# Changing a nanobody against a tail assembly protein

The target, a tail assembly protein: MTDEPRIYMRHARALGYCSRGSERLAERVGITYQQFLQEGYPVSLAMQSDNPLLRRAAELALDEWNKENGNG

The starting nanobody, numbered sequentially along its chain: EVQLVESGGGLVQPGRSLTLSCAASGFDFDDEIIGWYRQAPGKQRELVAAIDDFISVYADSVKGRFTISRDNAKNSIYLQMNSLRPEDTALYYCALWLPIGPSVPGRYNIYWGQGTQVTVSS

Here is the predicted structure of the unmutated complex.
Amino acid sequence: MTDEPRIYMRHARALGYCSRGSERLAERVGITYQQFLQEGYPVSLAMQSDNPLLRRAAELALDEWNKENGNG
Amino acid sequence: EVQLVESGGGLVQPGRSLTLSCAASGFDFDDEIIGWYRQAPGKQRELVAAIDDFISVYADSVKGRFTISRDNAKNSIYLQMNSLRPEDTALYYCALWLPIGPSVPGRYNIYWGQGTQVTVSS
Repeated sequence: MTDEPRIYMRHARALGYCSRGSERLAERVGITYQQFLQEGYPVSLAMQSDNPLLRRAAELALDEWNKENGNG
Repeated sequence: EVQLVESGGGLVQPGRSLTLSCAASGFDFDDEIIGWYRQAPGKQRELVAAIDDFISVYADSVKGRFTISRDNAKNSIYLQMNSLRPEDTALYYCALWLPIGPSVPGRYNIYWGQGTQVTVSS
């Protein structure tokens, strides 16, 4: 849990997703918007989804995580 | 029954524009996701663009050149393709993601159109 990349609101915002669209994405994977805001959502689970909007956010989060963990 | 009918493909010269259309029927536009994939010969099918009621997303290779839009009154989505390049040559598919149901969140039935060919060549 502690060593996996997670999607946070900043990733959704970087893609231009509005708050209502981000809330809808959370609902689509069975979590509340509040849970998403507090904890984020695991990239590993998002990559198992067929939802293209969610997967794009996961790709962004993974890229960020790799850069931070590869080059600090 | 769900039906997706693409149109608007053709042969164009590099730098030109095309608009693809996808007419959808057999469901009401509401909580679904719809978009465009493409497949070039010898390559895997790739996402081009997708849209729901609130947000849209694009592949990096088309961002700034292609625009997806939605007209709920006509049950249609569109892909405006500007500044076309030979590497955009592919069969373009309309795709629909319908949720399976509340007991399987994050899972979808995916429906595909037959595709419309776009060829960008001198």

All structures and effects on binding here are computed estimates, and none has been tested by experiment.

1. How does the binder fare with D to E at position 52 and I to Y at position 55? Predicted binding is impaired. In the baseline, our best design so far, D52 of CDR2 forms a salt bridge with target R28, while I55 rests against target Y17, G21 and L53. The variant has no reliable modelled placement. Larger side chains may crowd this patch, but we cannot tell which change is responsible.

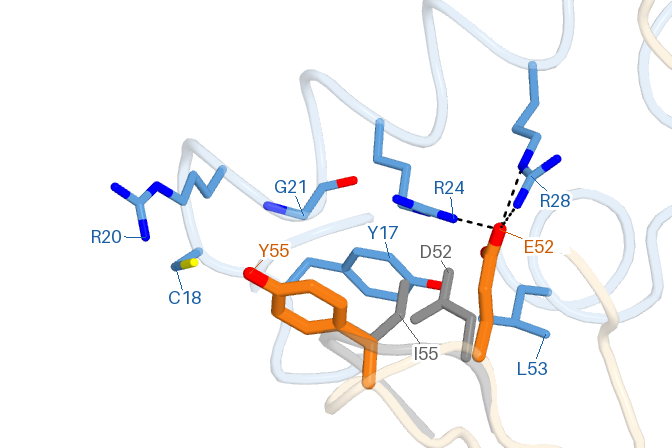
D to E at position 52 and I to Y at position 55 near target Y17, R28 and L53, with old side chains gray, new ones orange and target residues blue. The close-ups each come from a single predicted structure, whose polar contacts are dashed; the text follows the consensus of the predictions, so the two can differ.

2. Do F to D at position 54 and Y to Q at position 108 weaken the interaction? Yes, greatly, in the prediction. Binder F54 covers target R20, G21 and R24, and Y108 in CDR3 lies against target D50 and N51, hydrogen bonding to the latter. With both rings gone, no convincing complex emerges. Lost aromatic packing is a plausible cause, and the baseline stays.

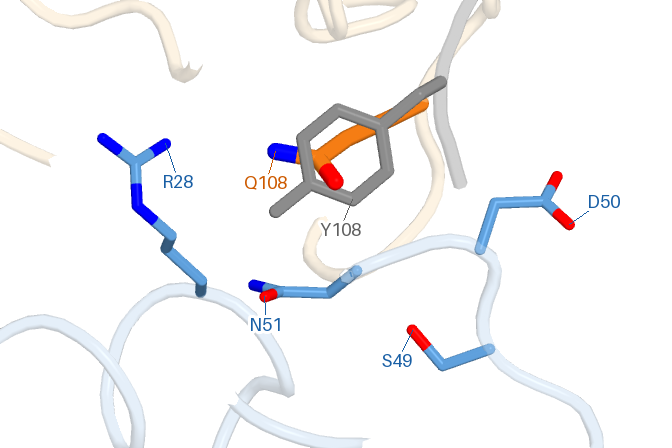
Y to Q at position 108, beside target D50 and N51.

3. Is binding increased, decreased or unchanged by I to V at position 55 and N to H at position 109? Increased, by prediction, and both changes enter the baseline. The smaller V55 gives up target G21 and L53, keeps Y17 and adds G16. Binder D52 and F54 now reach target Y17 too, D52 with a hydrogen bond. Position 109 has no consistent contact either way, so the CDR2 rearrangement is the likelier explanation, though it is not isolated.

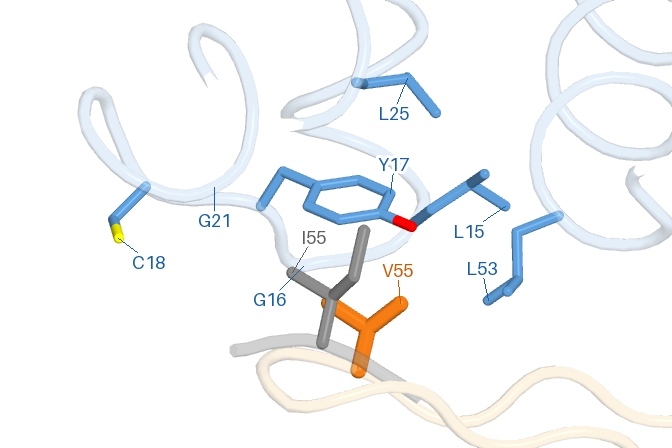
I to V at position 55, with target G16, Y17, G21 and L53.

4. Is D to P at position 52 likely to harm binding? Yes, severe harm is predicted. Binder D52 pairs with target R28, hydrogen bonds to Y17 and touches L53. Proline offers neither the charge nor that hydrogen bond, and it constrains the backbone. Any of these could explain why the variant cannot be placed with confidence.

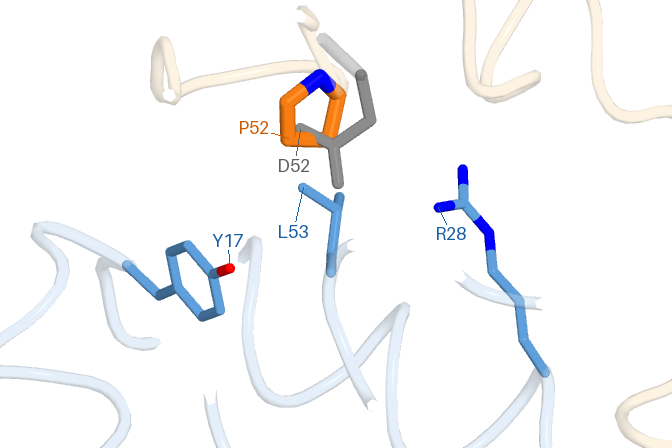
D to P at position 52, among target Y17, R28 and L53.

5. Will P to M at position 105 make the nanobody bind worse? Yes, worse binding is expected. P105 in CDR3 sits against target V29 and G30, whereas methionine finds no lasting partner. Binder V104 picks up target G30, but Y108 loses its hydrogen bond to target N51. Proline's compact, rigid ring may hold the loop in a useful shape, and it stays.

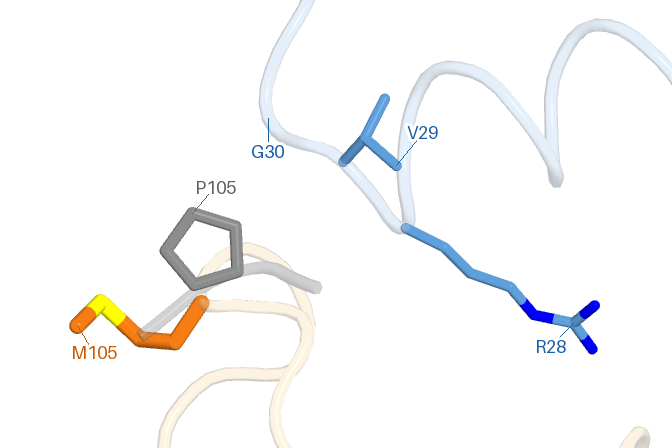
P to M at position 105, near target R28, V29 and G30.

6. With D to T at position 28 and F to Y at position 54, is the variant better, worse or the same as the baseline? About the same in predicted binding, so neither change is kept. Binder position 28 in CDR1 makes no regular contact before or after. Y54 preserves phenylalanine's contacts with target Y17, R20, G21 and R24 and adds C18, suggesting that either ring suits this surface.

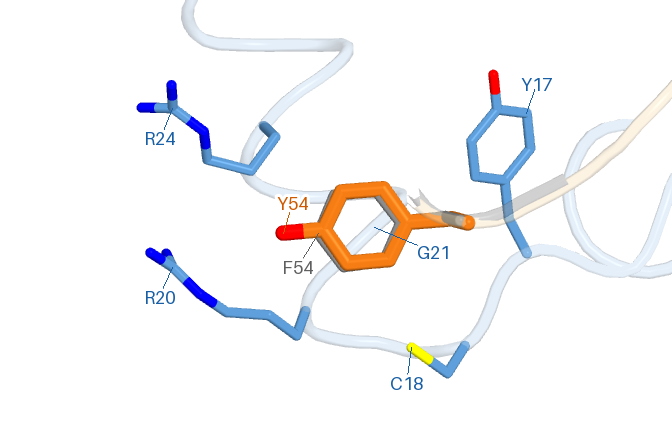
F to Y at position 54, with target Y17, C18, R20, G21 and R24.

7. What happens to binding with I to W at position 33 and D to N at position 52? It is predicted to be badly impaired. I33 in CDR1 nestles among target R28, N51, P52 and L53, and binder D52 pairs with that same arginine. No dependable arrangement is found for the variant. Tryptophan may be too bulky, and asparagine removes the charge, but their effects cannot be separated here.

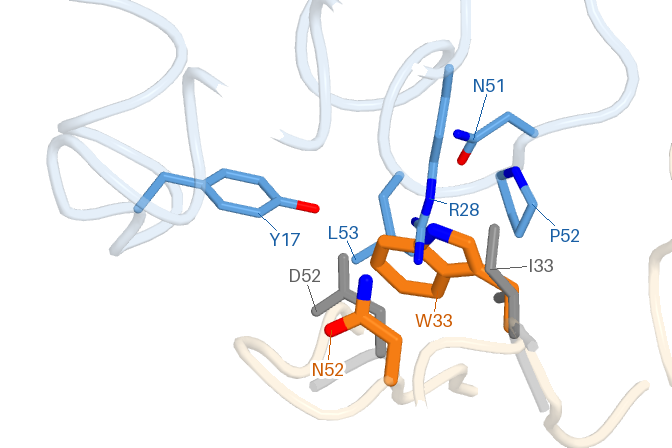
I to W at position 33 and D to N at position 52, laid onto the earlier design's pose near target R28, N51, P52 and L53.

8. Do P to N at position 105 and Y to W at position 108 weaken the interaction? Yes, the modelled interaction weakens. N105 loses proline's hold on target V29 and G30. W108 leans on target R28, abandoning tyrosine's packing and hydrogen bonds with D50 and N51. Binder I33 also leaves target N51, while binder D52 gains packing against R28. The new contacts apparently fail to make up for those lost along the target loop.

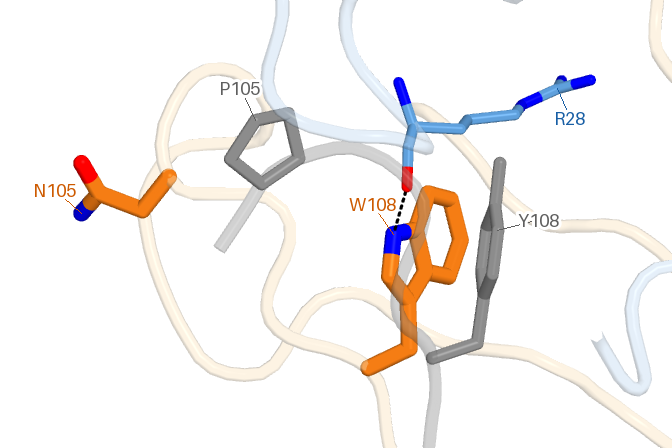
Y to W at position 108 and P to N at position 105 near target R28, with the old binder laid onto the new pose.

9. Does E to K at position 32 leave binding increased, decreased or unchanged? Computed binding is increased, and K32 joins the baseline. Neither residue at this CDR1 position touches the target consistently, and binder Y108 even loses its hydrogen bond to target N51, so the contacts do not explain the gain. The charge reversal might act at longer range or through loop shape.

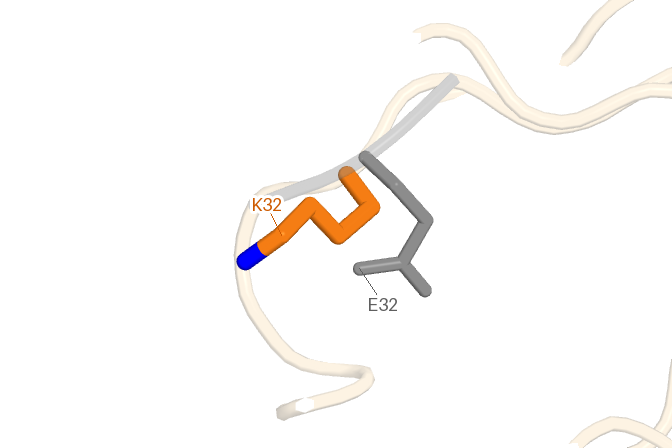
E to K at position 32, with no target residue close enough to be drawn.

10. Is harm likely from D to Y at position 31, I to V at position 33, F to Y at position 54 and V to I at position 55? Yes, the set is predicted to be harmful. Y31 still touches target R24 but forfeits aspartate's salt bridges to R24 and R28, and the shorter V33 no longer reaches target R28 or N51. Y54 keeps the same neighbours, while I55 adds target L15 and L53. Binder D60 loses its salt bridge to target R56, and Y108 trades a hydrogen bond with target D50 for one with N51. The lost charge pairs are reasonable suspects.

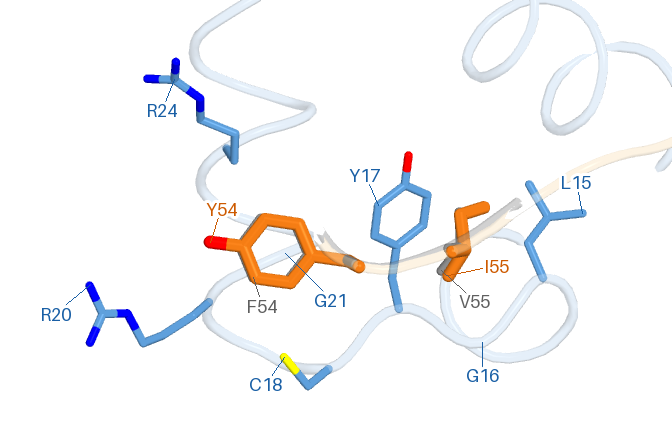
F to Y at position 54 and V to I at position 55, near target L15, Y17, R20 and R24.

11. Is the variant with D to M at position 52 going to bind worse? Yes, far worse by prediction, with no trustworthy bound position. Methionine could in principle offer hydrophobic contact to target Y17 and L53, but it cannot replace the salt bridge to R28. Since methionine lacks proline's backbone constraint, this step points to the aspartate side chain itself.

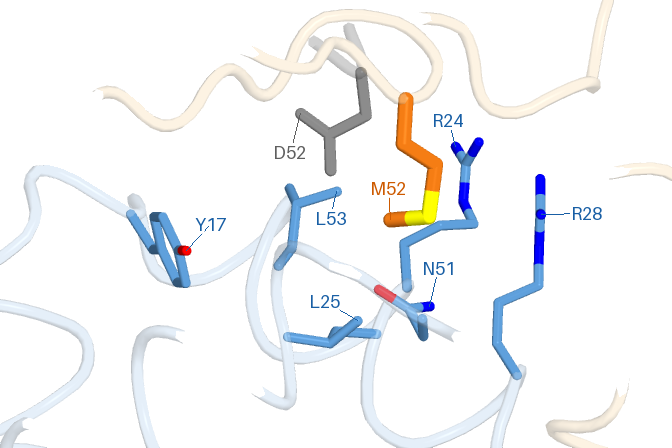
D to M at position 52, with target Y17, L25, R28 and L53.

12. Is the binder better, worse or the same with K to E at position 32, I to M at position 34, V to I at position 55 and V to A at position 57? Modelled binding is much the same, and the baseline stands. Positions 32 and 34 remain without stable contacts. I55 exchanges target G16 for G21, L25 and L53, while A57 exchanges target L53 for Y17. Binder D52 and F54 lose target Y17, but binder D31, A50 and Y108 gain contacts with target R28, L53 and N51, respectively. Gains and losses may cancel.

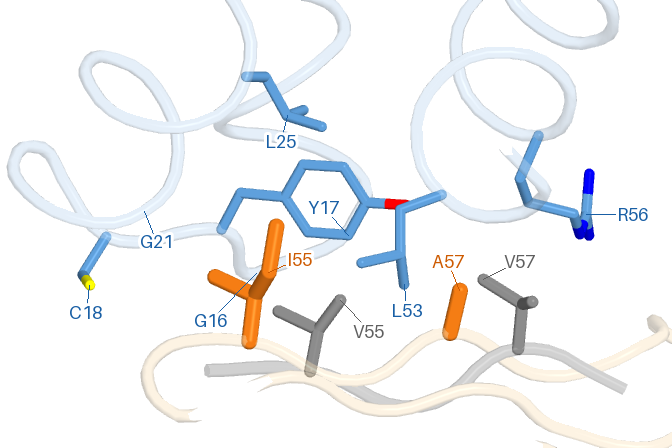
V to I at position 55 and V to A at position 57, near target Y17, G21, L53 and R56.

13. How does binding respond to I to Q at position 33, V to E at position 55, P to W at position 105 and Y to Q at position 108? It is sharply impaired in the prediction. The old residues touch the target around P52, Y17, V29 and D50, respectively, and the variant finds no credible fit. Putting polar groups or extra bulk into so many packing sites probably disrupts the interface, though no single change can be blamed.

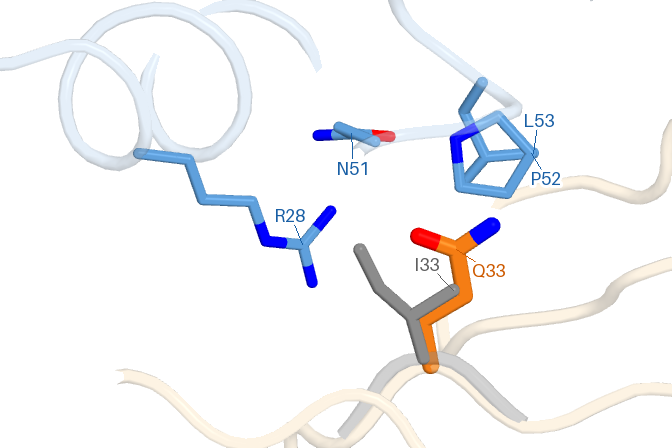
I to Q at position 33, laid onto the earlier design's pose among target R28, N51, P52 and L53.

14. Do D to T at position 28 and V to I at position 55 weaken the interaction? Yes, it is expected to weaken. Binder position 28 still has no persistent partner. I55 swaps target G16 for G21 and L53, while binder D52 and F54 lose target Y17, hydrogen bond included. That loss may matter here, yet step 12 tolerates it, so the effect of isoleucine seems to depend on the accompanying changes.

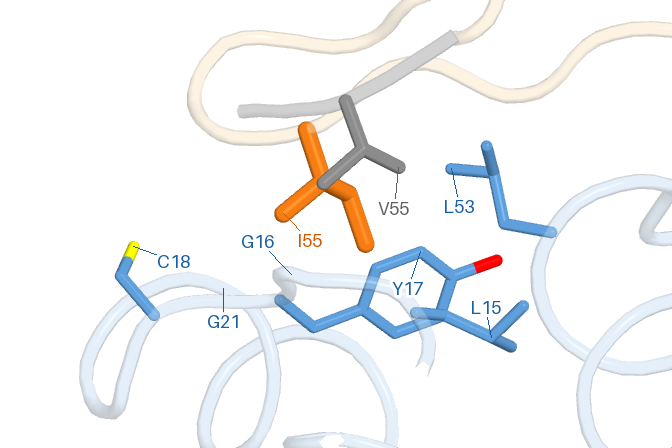
V to I at position 55, beside target G16, Y17, G21 and L53.

15. Is binding increased, decreased or unchanged by D to V at position 52? Greatly decreased, according to the model, which cannot settle on a complex. Valine is close to aspartate in size but can neither pair with target R28 nor hydrogen bond to Y17 through its side chain. Filling the space appears to be insufficient.

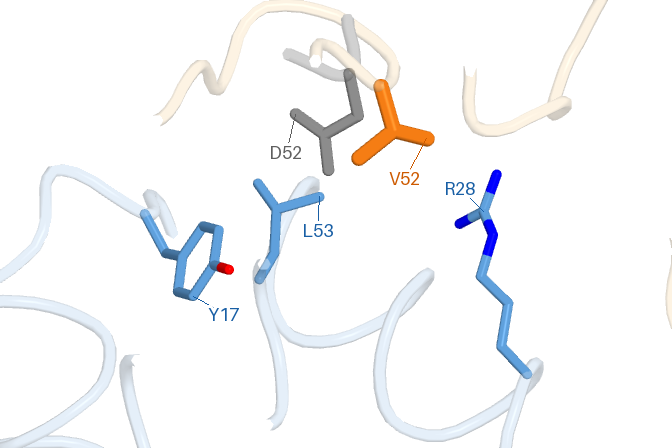
D to V at position 52, among target Y17, R28 and L53.

16. Are V to I at position 55, V to A at position 57, V to T at position 104 and G to I at position 106 likely to be harmful? No, they are predicted to be beneficial, and all are kept. I106 adds a side chain against target V29, Q48 and S49. Its backbone retains the hydrogen bond to target S49 and switches another from R28 to D50. Position 104 makes no sustained contact either way. I55 reaches target G21 and L53, and A57 meets target Y17 as binder D52 and F54 leave it. Binder D31 gains a backbone hydrogen bond to target R28. Since I55 and A57 also occur in the neutral step 12, I106 is a tempting explanation, but it is never tested alone.

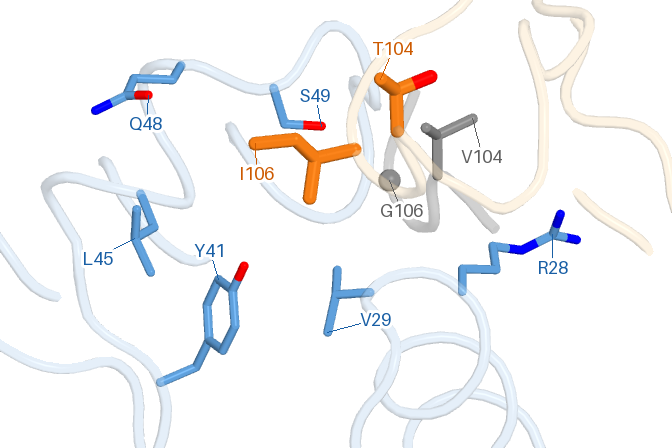
G to I at position 106 and V to T at position 104, near target R28, V29, Q48 and S49.

The design from step 16 is the best overall and is predicted to bind far better than the start. It carries K32, A57, T104, I106 and H109, with position 55 back at isoleucine.

Its sequence: EVQLVESGGGLVQPGRSLTLSCAASGFDFDDKIIGWYRQAPGKQRELVAAIDDFISAYADSVKGRFTISRDNAKNSIYLQMNSLRPEDTALYYCALWLPIGPSTPIRYHIYWGQGTQVTVSS

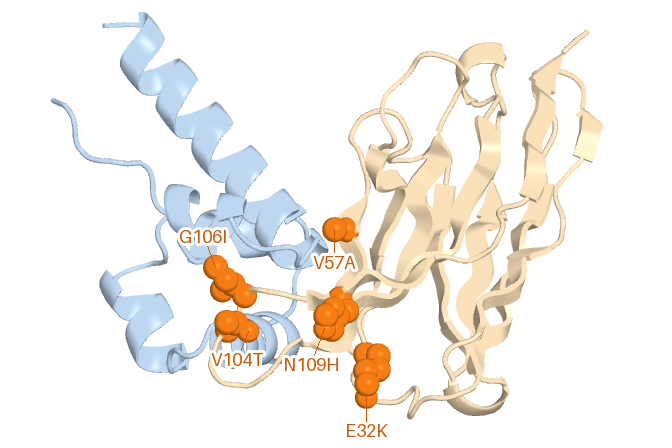
The whole final complex, with the target pale blue, the binder pale orange and side chains that differ from the start as orange spheres.

So what does this target want from a binder? The predictions favor acidic side chains facing its helical arginines: binder D31 with target R24 and R28, D52 with target R28, and D60 with target R56. The case for D52 is strongest, since proline, methionine and valine each do great damage alone. The final design also pairs binder R107 with target D50.

Around these charges, the predictions favor close, shaped packing. Binder I33, L47, A50 and W97 gather around target P52, and an aromatic ring at binder position 54, either F or Y, covers target R20, G21 and R24. Binder position 55 takes valine or isoleucine depending on context. In CDR3, the favored combination is P105 and a hydrophobic I106 against target V29, with Y108 along target D50 and N51, although its hydrogen bond to N51 appears dispensable. Lysine is preferred to glutamate at binder position 32, for reasons the contacts do not reveal.

The modelled results argue against replacing binder D52 or P105. Less certainly, because those changes come in groups, they also argue against removing the charge of D31, altering I33 or Y108, or giving up the ring at position 54.